Researcher: Which surface does this minibinder cover on its target, a double zinc ribbon domain-containing protein from Tumebacillus?

Target: MLNLLFPRPLHCLLCRQNFTHTTEEAVCALCLAQVQASAPPLCRSCGKHSPGRSVCYDCRRREESFFLKACSYGPYHGRLRELILALKKDRRTEVLPILTGYLADVWAGQLADRDIALLVPVPISEEKRRERGFNQAGLLARELGRAVRVDVCEALKWLGKRRAQIARDRQQRLEGMEGELGLTEFSMEVAGKVVCLLDDVYTTGATANACAKKLHEAGARAVYVLTVAR

Starting binder: SEEDAKELLDFAAELYKAVKLLREKYESLSKPAGFPGYAALKYMEAYKEQAKKVYEFAKEKGFSKETVDALKKYVDEMEKQ

Modeller: It covers the target's greasy N-terminus from M1 to F6, the loops and helix from T20 to P40, and a patch around Y73, Y102 and D105. The binder meets these with its first two helices and the loop between them. All structures and binding effects here come from computation, not experiment.

Researcher: Binder Y47, in helix 2, rests on target A29 and hydrogen-bonds to its backbone. What does Y47H do?

Modeller: Predicted affinity decreases sharply, and the mutant has no reliable docking position. Histidine is shorter and probably cannot reproduce both the packing and the bond.

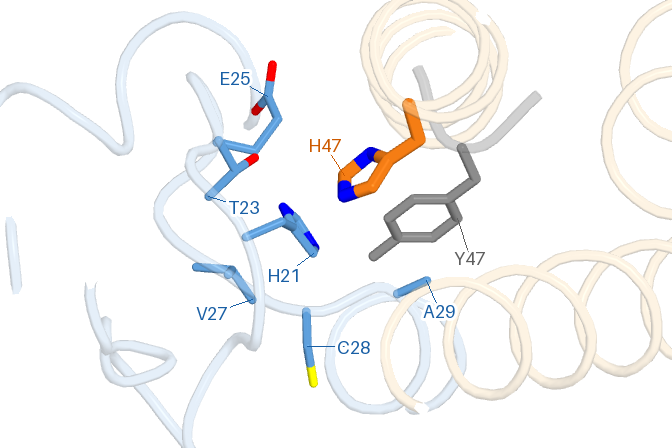
Y47H near target T23, E25 and A29, with the old side chain gray, the new one orange and target residues blue. Only one of the repeated predictions is pictured each time, with dashes for its possible hydrogen bonds; some don't hold up in repeat predictions, and the text doesn't count them.

Researcher: And F11N, in helix 1? The phenylalanine lies against target L2, F6 and T20.

Modeller: It is predicted to be very damaging, leaving the binding mode uncertain. A small amide likely leaves this hydrophobic cluster unfilled.

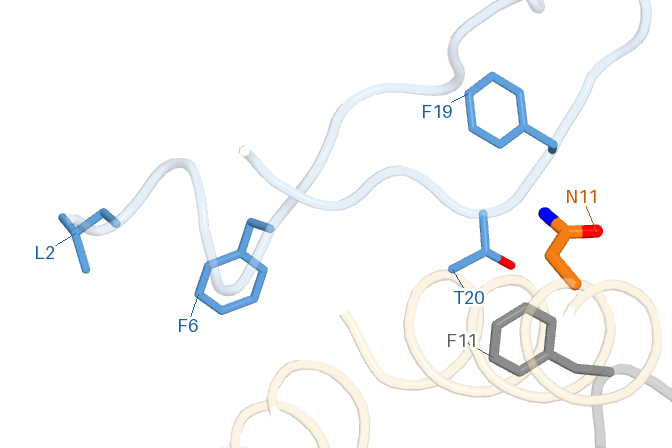
F11N beside target L2, F6 and T20.

Researcher: The binder's loop proline touches target D105 and A108. How does P36A fare?

Modeller: It is predicted to destabilize the complex, and no clear pose emerges. Proline may both supply contact and stiffen the loop.

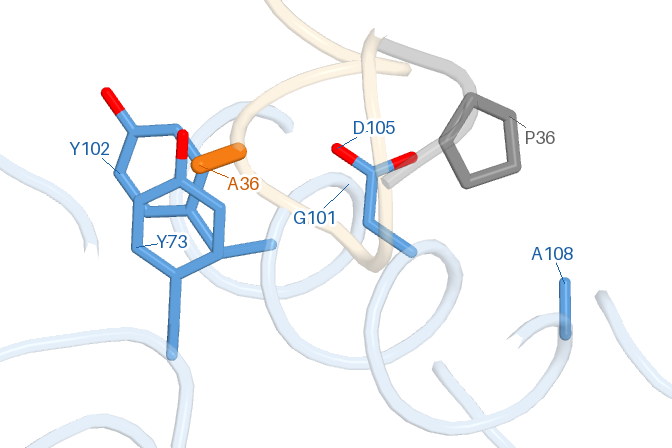
P36A overlaid on the parent's pose, near target D105 and A108.

Researcher: What about L8E, where helix 1 meets target M1 and L2?

Modeller: Predicted affinity decreases steeply, without a dependable placement. Burying a charge against those nonpolar side chains is probably costly.

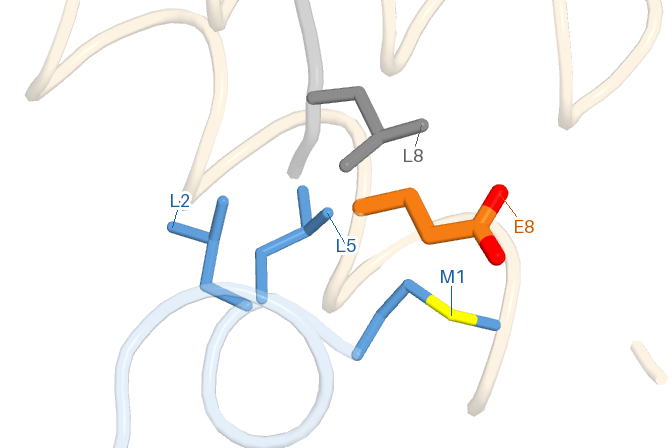
L8E overlaid on the parent's pose, near target M1, L2 and L5.

Researcher: Binder G37, in the loop, hydrogen-bonds to target D105 through its backbone. What happens with G37K?

Modeller: The edit is predicted to be damaging, and the docking becomes uncertain. Despite the nearby acid, the loop may need glycine's compactness or backbone freedom more than a positive charge.

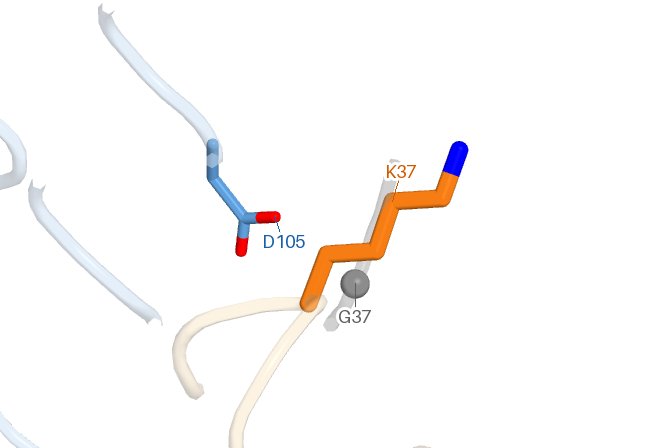
G37K overlaid on the parent's pose, beside target D105.

Researcher: Take F11N/P36L/Y43W. Besides the phenylalanine and proline we discussed, it replaces a helix 2 tyrosine touching target E25, L32 and I98.

Modeller: Together they are predicted to destabilize the complex severely, with no trustworthy pose. F11N could account for that alone, so we cannot judge the other edits.

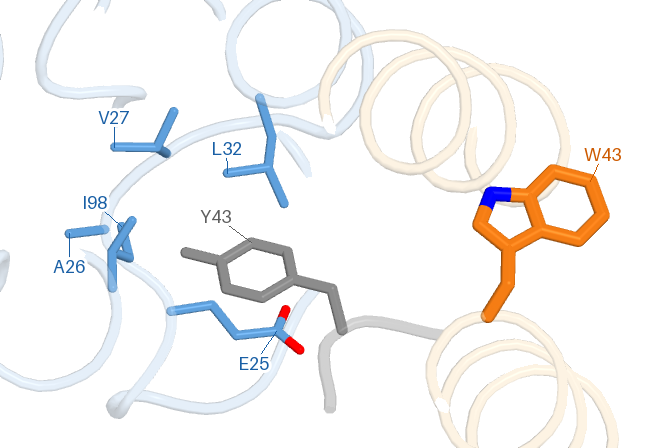
Y43W overlaid on the parent's pose, near target E25, L32 and I98.

Researcher: Binder L22, in helix 1, sits against target A33. What does L22Q bring?

Modeller: Predicted affinity increases greatly, and this mutant becomes the parent. Glutamine still touches A33, while binder V54 loses target L5. Those contacts don't explain the gain, though a polar tip may suit a partly exposed position.

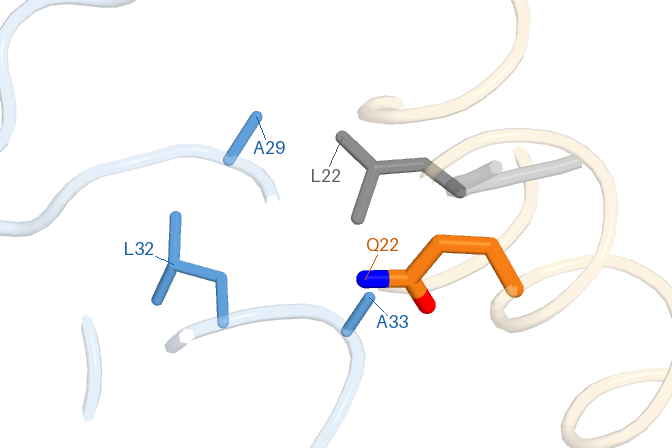
L22Q beside target A29, L32 and A33.

Researcher: How about E14D/L15E/Q22N, all in helix 1? The old residues respectively touch target L30, graze T22 and rest on A33.

Modeller: The combination is predicted to be highly damaging, and no convincing pose remains. Shorter side chains or the added charge could be responsible, but their effects are inseparable here.

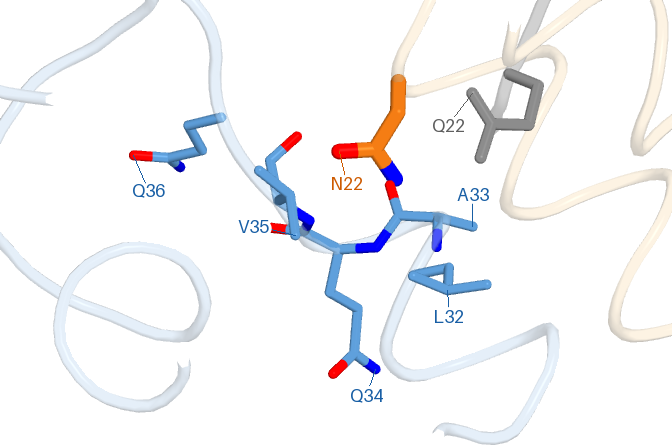
Q22N overlaid on the parent's pose, near target L32, A33 and Q34.

Researcher: What if the glycine bonded to target D105 takes an amide, G37N?

Modeller: Predicted affinity decreases. Asparagine hydrogen-bonds to target Y73, and binder K42 gains a salt bridge with target E25, but the backbone bond to D105 disappears. As with lysine, a side chain may disturb the loop's fit.

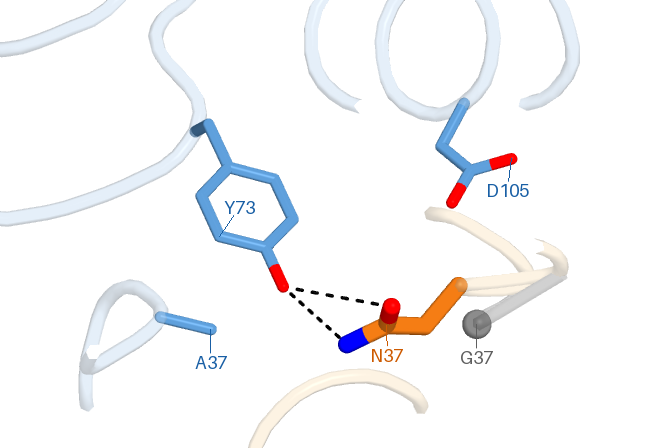
G37N near target A37, Y73 and D105.

Researcher: Consider F35W/V54T/F57Y. The loop's F35 touches target Y73 and V106. In helix 2, V54 touches target F6, and F57 covers M1, L4 and L5.

Modeller: This mutant is predicted to destabilize the complex. Tryptophan adds target L42 and D105, and binder L8 picks up M1, but threonine only brushes L5 and tyrosine loses L4. Poorer coverage of the greasy N-terminus may outweigh the gains, though no edit is isolated.

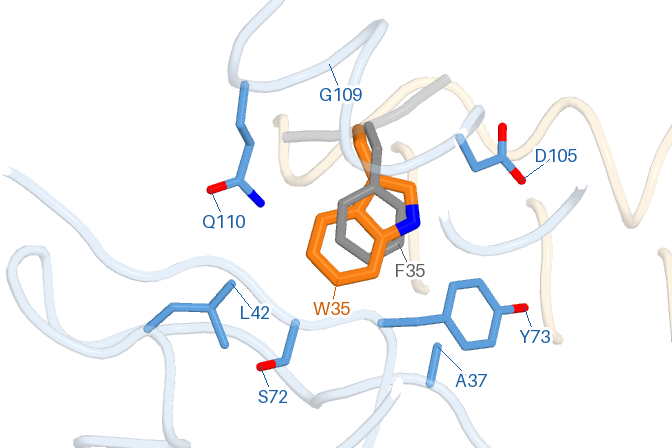
F35W among target L42, Y73 and D105.

Researcher: Binder A39, in helix 2, touches target Y102 and bonds to D105 through its backbone. What about A39T?

Modeller: It is predicted to be advantageous and is carried into the parent. Threonine keeps those contacts and adds hydrogen bonds to target D105 and the G101 backbone, while binder K31 reaches target P40. The hydroxyl seems to find polar partners without adding much bulk.

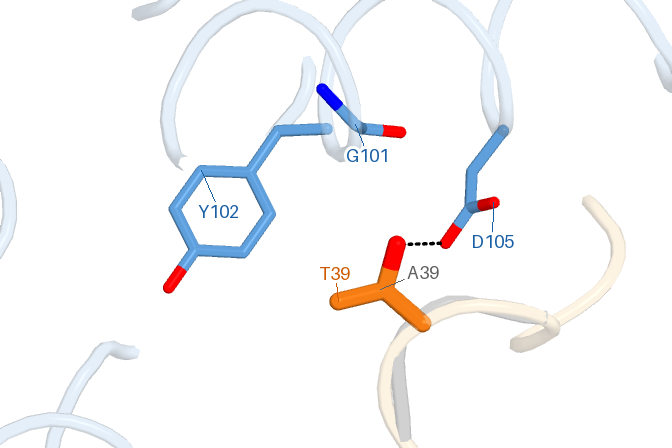
A39T beside target G101, Y102 and D105.

Researcher: Binder Q50, in helix 2, lies against target F6 and T22 and hydrogen-bonds to the T22 backbone. How does Q50E compare?

Modeller: A large decrease in affinity is predicted. Glutamate keeps only F6, and binder F11, K31 and P36 lose target T22, P40 and G109 respectively. Unlike glutamine, charged glutamate cannot donate a hydrogen bond, which probably matters here.

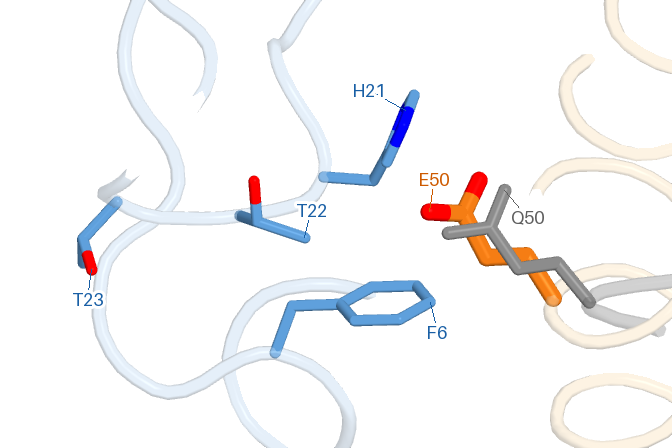
Q50E near target F6, H21 and T22.

Researcher: And L21M/S28Y/L29A, along helix 1? The old residues respectively touch target A33, skim P40 and lean on A37.

Modeller: The set is predicted to stabilize the complex and joins the parent. Methionine adds target Q34, tyrosine lies along target A37, S38 and A39 and bonds to the A37 backbone, and alanine just grazes A37. Elsewhere, binder F35 gains A37, while binder P36 and Y38 lose G109 and A108. Broader coverage of the target's loop may help, but the credit belongs to the group.

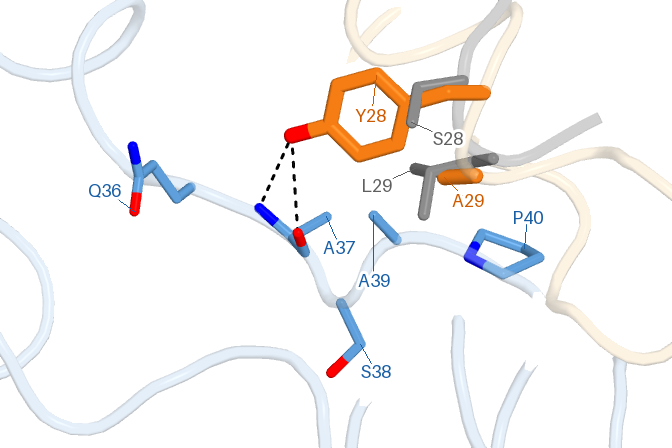
S28Y and L29A beside target A37, S38, A39 and P40.

Researcher: What does Q50E do in this parent, where glutamine still touches target F6 and T22 and bonds to the latter?

Modeller: Again it is predicted to be very damaging. Glutamate touches both but lacks the hydrogen bond, suggesting that packing alone is insufficient. Binder Y28, Y43 and Y47 also lose their contact with target S38, bond to E24 and contact with T23, respectively.

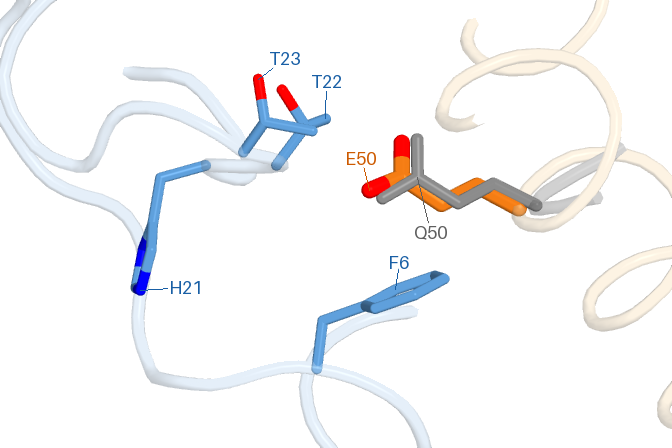
Q50E near target F6, T22 and T23.

Researcher: Binder E14, in helix 1, rests on target L30. What follows from reversing its charge with E14K?

Modeller: Predicted affinity decreases. Lysine still touches L30, but binder F11 and Y47 lose target T22 and T23, and binder Y43 loses its bond to E24. The binder may shift, though the local contacts don't show why.

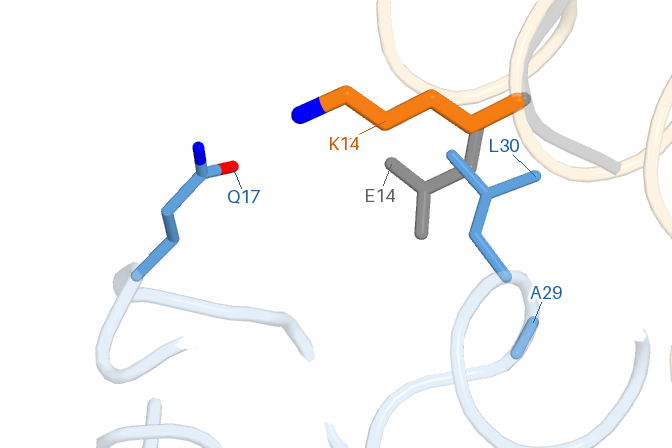
E14K near target Q17, A29 and L30.

Researcher: Binder P32, in the loop, has no consistent target contact. What about P32Y?

Modeller: It is predicted to destabilize the complex strongly. Tyrosine reaches target P40 and binder A33 bonds to target Q110, but binder Y28 moves its backbone bond from target A37 to S38. Binder K25 and Y47 lose target A37 and T23. Proline may have been holding the loop in shape.

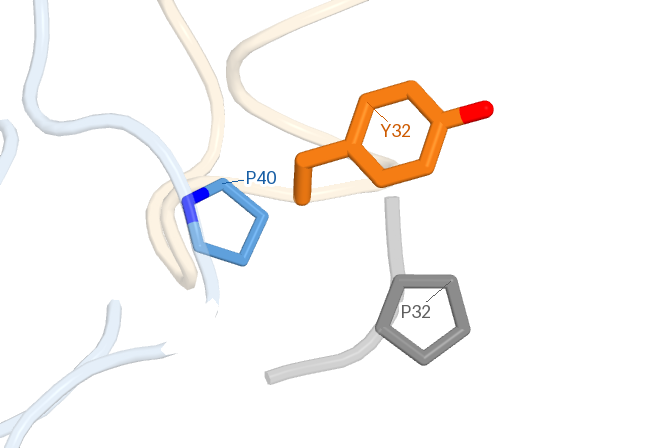
P32Y near target P40, with the parent overlaid on the mutant's pose.

Researcher: Which design comes out best overall?

Modeller: The one carrying L21M/L22Q/S28Y/L29A/A39T, with a confidently modelled interface and much higher predicted affinity than the start.

Its sequence: SEEDAKELLDFAAELYKAVKMQREKYEYASKPAGFPGYTALKYMEAYKEQAKKVYEFAKEKGFSKETVDALKKYVDEMEKQ

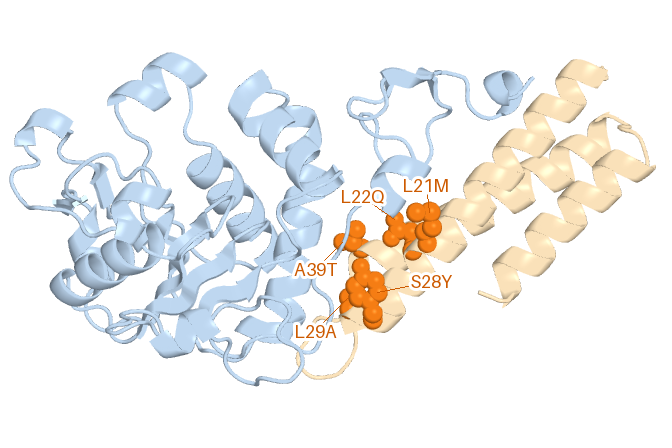
The final complex, with the target pale blue, the binder pale orange and side chains differing from the start as orange spheres.

Researcher: So what does this target want from a binder?

Modeller: The predictions favor hydrophobic binder residues over the target's N-terminus, especially L8 and F11, with V54 and F57 alongside. They favor binder Y47 against target A29, a neutral donor such as Q50 at the target T22 backbone, and the small hydroxyl-bearing T39 beside target G101 and D105. In helix 1, they favor Q22 against target A33, E14 over lysine, and M21, Y28 and A29 as a set.

They also favor keeping the binder loop's P32, P36 and G37. Avoid charge at binder positions 8 and 50, a small polar residue at 11, and loop edits that add contacts while disturbing existing backbone hydrogen bonds.